# A helical minibinder against an Aquabacterium DUF721 protein

An arginine on one of the target's strands stood out at a site otherwise rich in leucine, valine and alanine. The target was the DUF721 domain-containing protein from Aquabacterium sp., and the binder was a 74-residue minibinder with two helices. All structures and binding outcomes described here were computed, and none was measured.

Target sequence: MSRPKPSVPDALPVRDALGRSDVLQHLQRRLREAAELLSVARDVLPGELGAQVSSGTLDETGWTLLARSSAAAAKLRQCLPRIEEALARRGRQVNAIKVRVQSAYRP

Starting binder sequence: SAREIIRFLKRLTRKYYKYYLRTRERLEYVRATGGGSAAAEAEIAALEEELREYEKFLRFLRKLIDVLEATHGQ

This is the structural model for those sequences.
Amino acid sequence: MSRPKPSVPDALPVRDALGRSDVLQHLQRRLREAAELLSVARDVLPGELGAQVSSGTLDETGWTLLARSSAAAAKLRQCLPRIEEALARRGRQVNAIKVRVQSAYRP
Amino acid sequence: SAREIIRFLKRLTRKYYKYYLRTRERLEYVRATGGGSAAAEAEIAALEEELREYEKFLRFLRKLIDVLEATHGQ
């Protein structure tokens, strides 16, 4: 006894979904820009501190840096003037740099 | 706003997860019924590629959601 074939709906290919969504294109571009800023920041951070920092989002209000602990956040805040200077030298100024302690779960 | 963007990304994740599941179901069907024919093997390869693309996209959406939630305290 045969079953009817399952069907695959007319789904947009993943490339087309990305190409047709202004929101996704904007977010992808901002994520790439934030990664470039993080690279610059790590050049002026102590190496151990740089490993404890990741990038949050970049938007019109500024750029968020995420620290793995309150201790790393405190050290990072002390380094913000050096980060801002490094970004300015590269023509990559941002409106503000915000520091947040990252939520606990990150698998 | 960040909340609206996260909601949109979660909705999109659910949509493409359904496509992933349906495509996986089709692949299982073709594997079970194809008899090793050249046509079945070609469809299997195409479906496996589609599944890899859905998996990559779902991971990308998850990363965006995680970054936005970490940045905005969700």

In the starting model, Phe8, Leu9, Leu12 and Tyr16 on the binder's first helix met a nonpolar, helical surface of the target, as did Tyr54, Phe57, Phe60 and Leu64 on its second helix. Farther along, binder Val67, Ala70 and Thr71 reached the target's strands around Thr57 and that arginine, Arg100. A script chose the edits, making each candidate from the best design so far.

## The helical face and its margins

The Leu12Trp candidate scored about level with the starting design. Binder Leu12, on the first helix, had rested against target Leu24, and the larger tryptophan also reached target Ala17 and Ser21. Elsewhere, binder Leu64 gained contact with target Leu31, while binder Ala70 lost target Leu66. The ring's wider reach brought no predicted benefit, so leucine stayed.

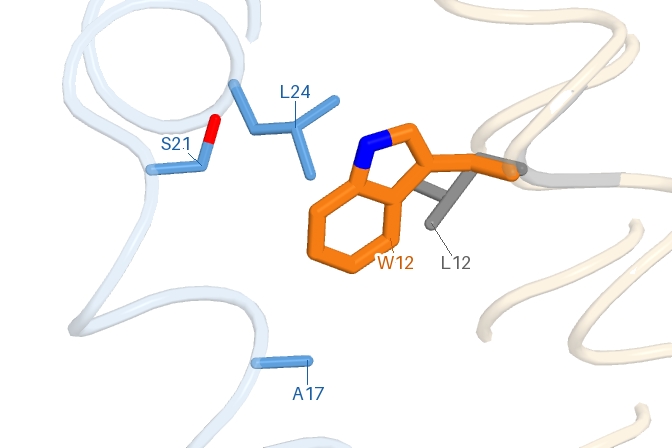
Leu12Trp beside target Ala17, Ser21 and Leu24, with the old side chain in gray, the new one in orange and target residues in blue. Throughout, dashed lines are the polar contacts of just the one model drawn; the text counts only contacts that most of the models share.

Asp66Arg, on the second helix, made no appreciable difference. Neither the aspartate nor the arginine held a steady contact with the target, which probably explained why reversing the charge mattered so little. The edit was not kept.

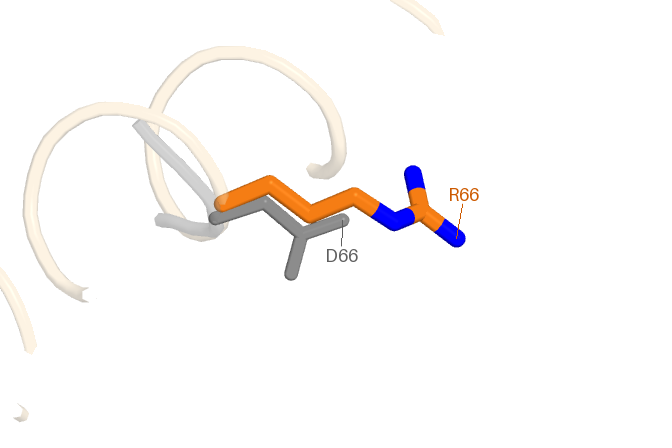
Asp66Arg, with no target residue close enough to be drawn.

Another charge reversal on that helix, Glu53Arg, also scored alongside the starting design. The glutamate had only grazed target Val14, and the arginine did the same. Neither found a charged partner on the target.

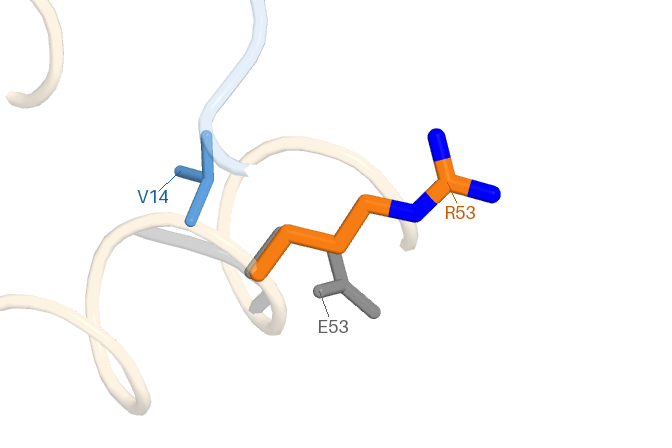
Glu53Arg near target Val14.

With Ile5Val, early in the first helix, the score stayed about where it was. Both branched, nonpolar side chains lay at the fringe of target Val23 and Leu27, so losing a carbon appeared tolerable. Binder Ala70 picked up a contact with target Gln102, to no evident advantage, and isoleucine was retained.

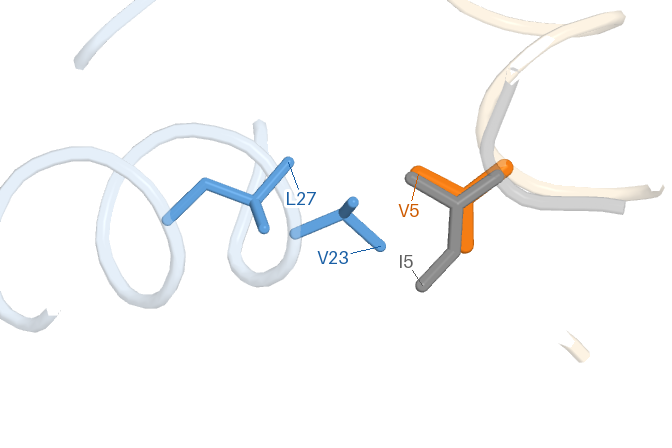
Ile5Val next to target Val23 and Leu27.

## Aromatic positions and their surroundings

Phe57Val scored far below the starting design. From the middle of the second helix, the phenylalanine had nestled among target Val14, Ala17, Leu18 and Leu24. With valine, the binder could not be placed reliably on the target, so no new contacts could be read. Valine is nonpolar too, which suggested that this patch needed the size and reach of the ring as well. Phenylalanine stayed.

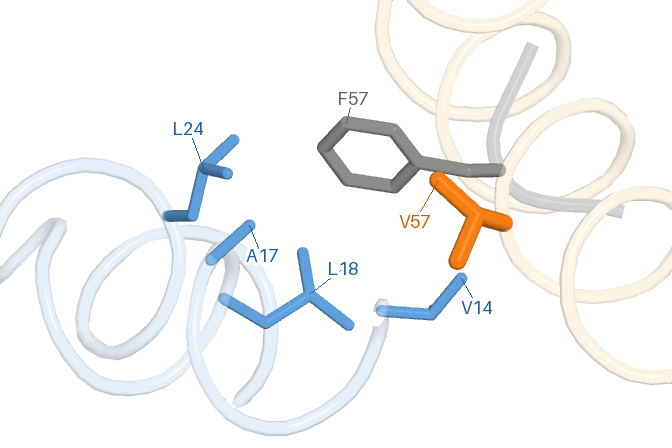
Phe57Val with target Val14, Ala17, Leu18 and Leu24.

The Glu53Ser candidate was on a par with the starting design and was set aside. Serine, like glutamate, made only glancing contact with target Val14. Acidic, basic and small polar side chains had now fared alike here, suggesting that the position contributed little to the interface.

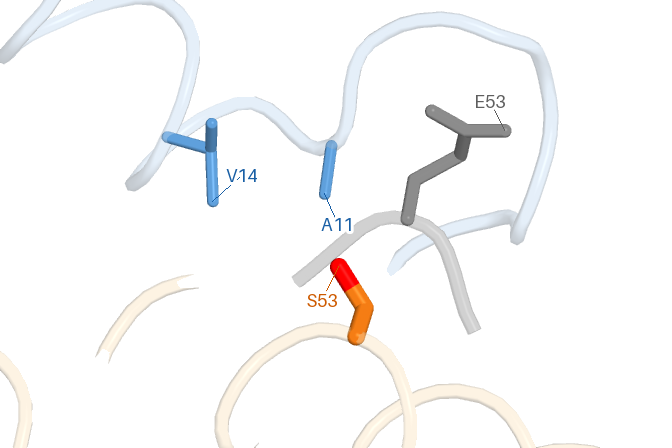
Glu53Ser with target Ala11 and Val14.

Phe8Trp, on the first helix, scored above the starting design. The tryptophan lay against target Val23 and Leu24, just as the phenylalanine had, while binder Tyr16 lost its contact with target Ala17. The broader indole ring may have covered the same nonpolar side chains more fully, although no new partner appeared to account for the gain. This candidate became the best design so far, and Trp8 was carried forward.

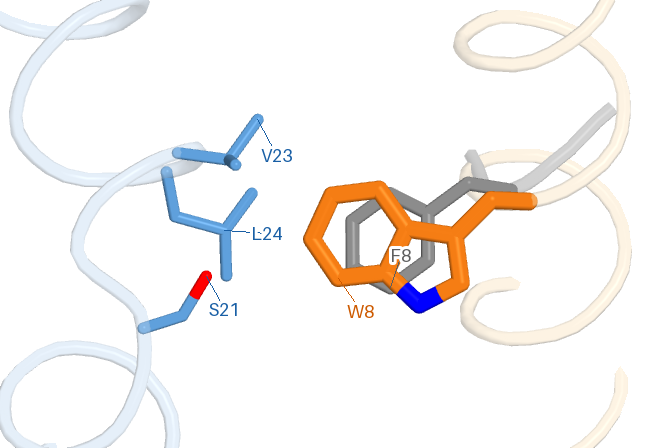
Phe8Trp beside target Ser21, Val23 and Leu24.

## Along the target's N-terminal stretch

Leu47Tyr, on the second helix, scored about the same as the best design so far. The leucine had no lasting contact with the target, whereas the tyrosine brushed target Lys5, and binder Tyr29 gained a contact with target Pro4. These additions near the tip of the target's chain seemed to be worth little, and the edit was dropped.

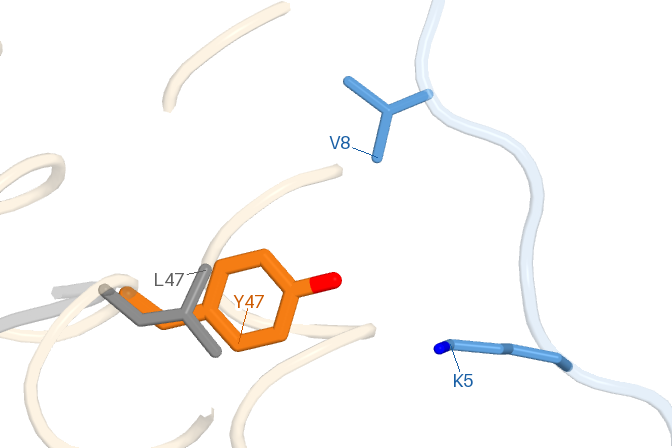
Leu47Tyr with target Lys5 and Val8.

At the same position, Leu47Ile left the score essentially unchanged and was not kept either. Isoleucine, an isomer of leucine, likewise found no steady partner. Elsewhere, the hydrogen bond that binder Tyr16 made to the backbone of target Leu12 in the best design so far disappeared without apparent cost.

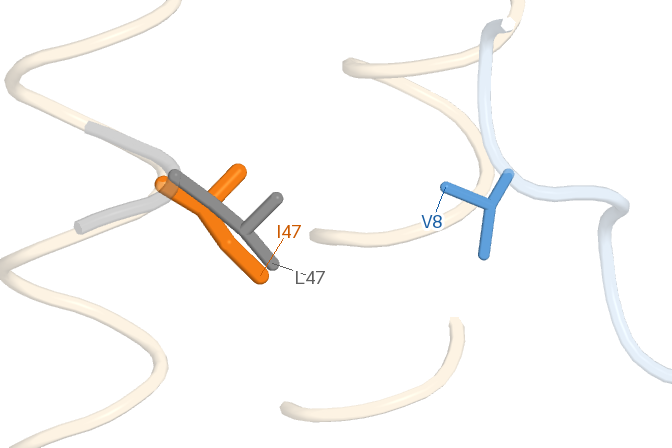
Leu47Ile near target Val8.

Tyr16Thr scored below the best design so far and was discarded. The tyrosine had reached from the first helix to hydrogen-bond with the backbone of target Leu12, a residue that the shorter threonine scarcely met. Because the Leu47Ile candidate had lost the same bond without penalty, the missing aromatic bulk was a likelier cause than the bond alone.

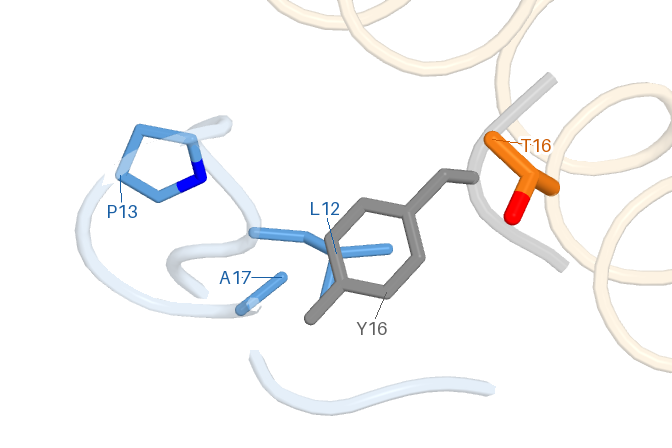
Tyr16Thr with target Leu12, Pro13 and Ala17.

## The binder's ends, near target Arg100 and Leu27

Gly73Asp, in the binder's C-terminal loop, scored neither clearly above nor below the best design so far. The glycine had lightly touched target Arg100. Although aspartate can pair with arginine, this one formed no steady contact with the target, and glycine remained.

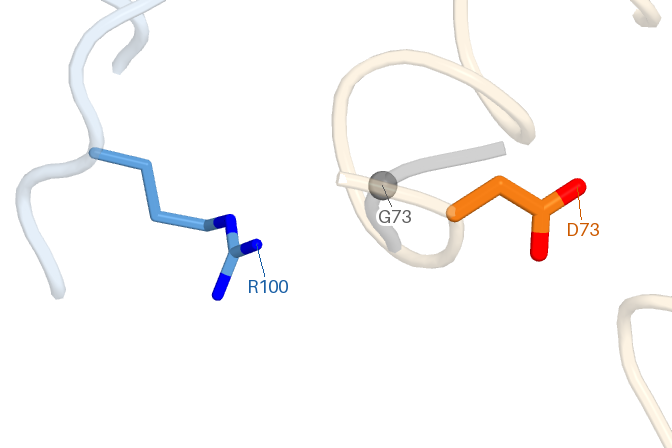
Gly73Asp near target Arg100.

The Ile5Glu candidate scored below the best design so far. Isoleucine had skirted target Leu27, whereas glutamate formed a salt bridge with target Arg30. Binder Leu9 also settled against target Leu27, and binder Val67 lost target Thr57. Since valine had been tolerated here, the cost of placing a charge beside a nonpolar surface may have outweighed the new ion pair. The edit was rejected.

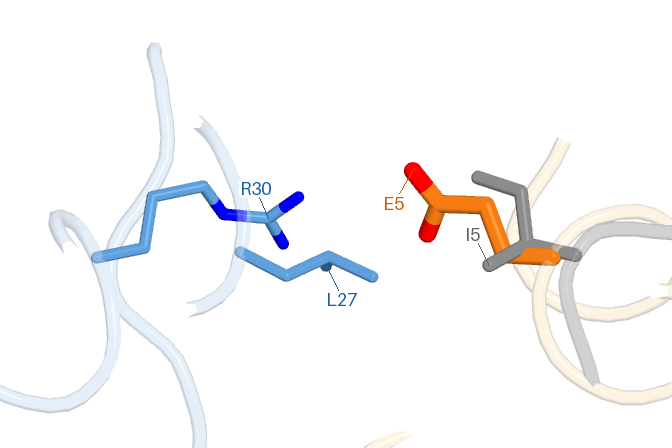
Ile5Glu with target Leu27 and Arg30.

Leu68Gln, late in the second helix, scored above the best design so far. The leucine had by then only a faint contact with target Thr57, and glutamine lightly touched both that residue and target Leu27. Binder Tyr16 also regained target Ala17. A polar amide may have suited this margin better than a loosely engaged leucine, but such light contacts did not settle the reason. Gln68 was carried forward with Trp8.

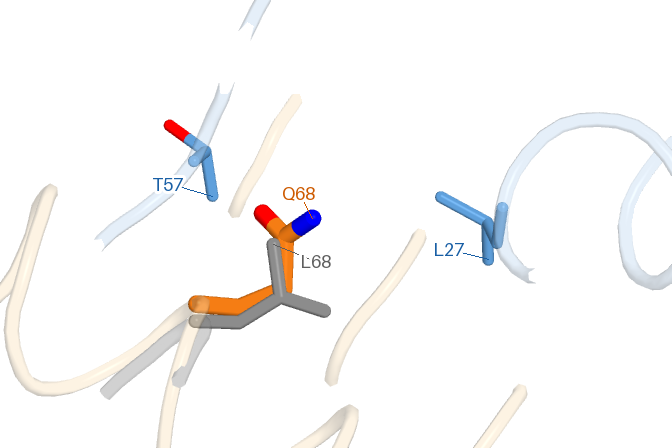
Leu68Gln with target Leu27 and Thr57.

## Along the binder's first helix

Glu4Ala scored level with the best design so far. Neither residue engaged the target steadily, so removing the charge and most of the side chain had little at the interface to disturb. Glutamate was retained.

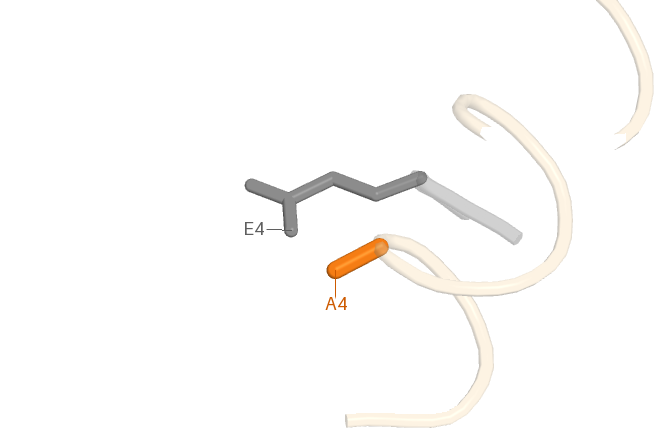
Glu4Ala, with no target residue near enough to appear.

With Leu9Asn, the candidate scored far below the best design so far. Both side chains made only light contact with target Leu24 and Leu27. Around them, binder Trp8 lost target Val23, while binder Tyr16 gained target Val14 and binder Val67 gained target Leu31. The direct contacts hardly explained so large a drop. A polar amide may have been costly among these leucines, or Leu9 may have helped to seat its neighbor Trp8. The leucine stayed.

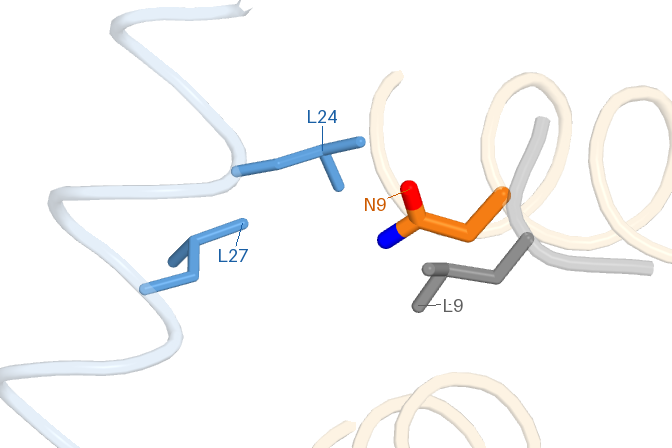
Leu9Asn beside target Leu24 and Leu27.

Thr23Ile scored above the best design so far and was kept. Neither threonine nor isoleucine had a steady partner on the target, though binder Tyr16 gained contact with target Val14 and binder Phe60 lost target Leu31. Isoleucine generally suits a helix better than threonine does, so an indirect effect on the first helix was plausible, but the contacts left the cause open.

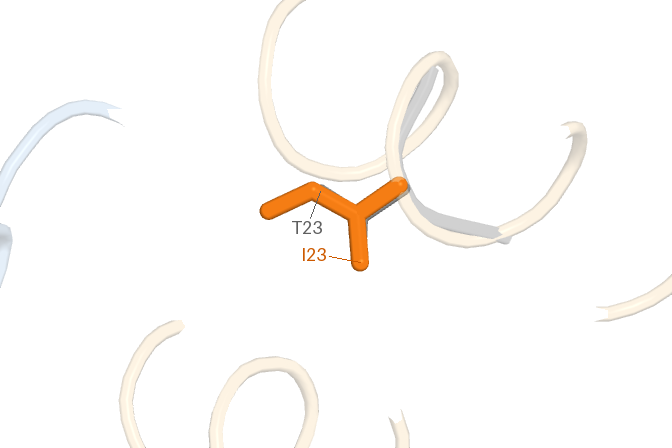
Thr23Ile, with the old binder laid onto the new pose and no target residue close enough to be drawn.

## The interface as a whole

The overall best design carried Phe8Trp, Thr23Ile and Leu68Gln. It scored far above the starting design, and its interface was predicted with confidence.

Final binder sequence: SAREIIRWLKRLTRKYYKYYLRIRERLEYVRATGGGSAAAEAEIAALEEELREYEKFLRFLRKLIDVQEATHGQ

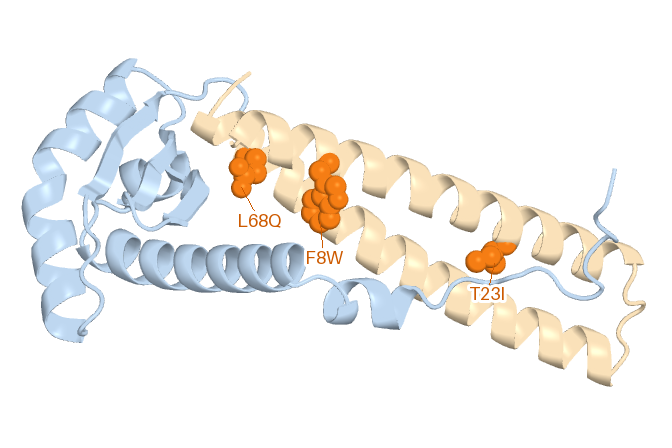
The whole final complex, with the target in pale blue, the binder in pale orange and the side chains that differ from the start as orange spheres.

In this model, binder Trp8, Leu9, Leu12 and Leu64 covered the patch formed by target Val23, Leu24 and Leu27. Binder Tyr16, Tyr54 and Phe57 gathered around target Val14, while binder Phe60 lay against target Leu18 and Gln28. Polar contacts flanked this nonpolar center. Binder Glu49 formed a salt bridge with target Arg15, binder Thr71 and His72 hydrogen-bonded with target Thr57, and binder Ala70 and Gly73 made backbone hydrogen bonds to target Arg100. No candidate isolated the worth of those polar bonds.

For this target, the predictions favored large aromatic side chains facing the nonpolar helical surface: phenylalanine over valine at binder position 57, tyrosine over threonine at 16, and tryptophan over phenylalanine at 8. Beside them, they favored leucine at 9 and a branched nonpolar residue at 5, even where direct contact looked light. They also preferred glutamine at 68 and isoleucine at 23, for less certain reasons. Extra bulk at 12 brought no gain, nor did the edits tried at 4, 47, 53, 66 and 73. The changes to avoid, by these predictions, were shrinking the aromatics at 57 and 16 and putting polar or charged side chains at 9 and 5, even when a salt bridge came in exchange.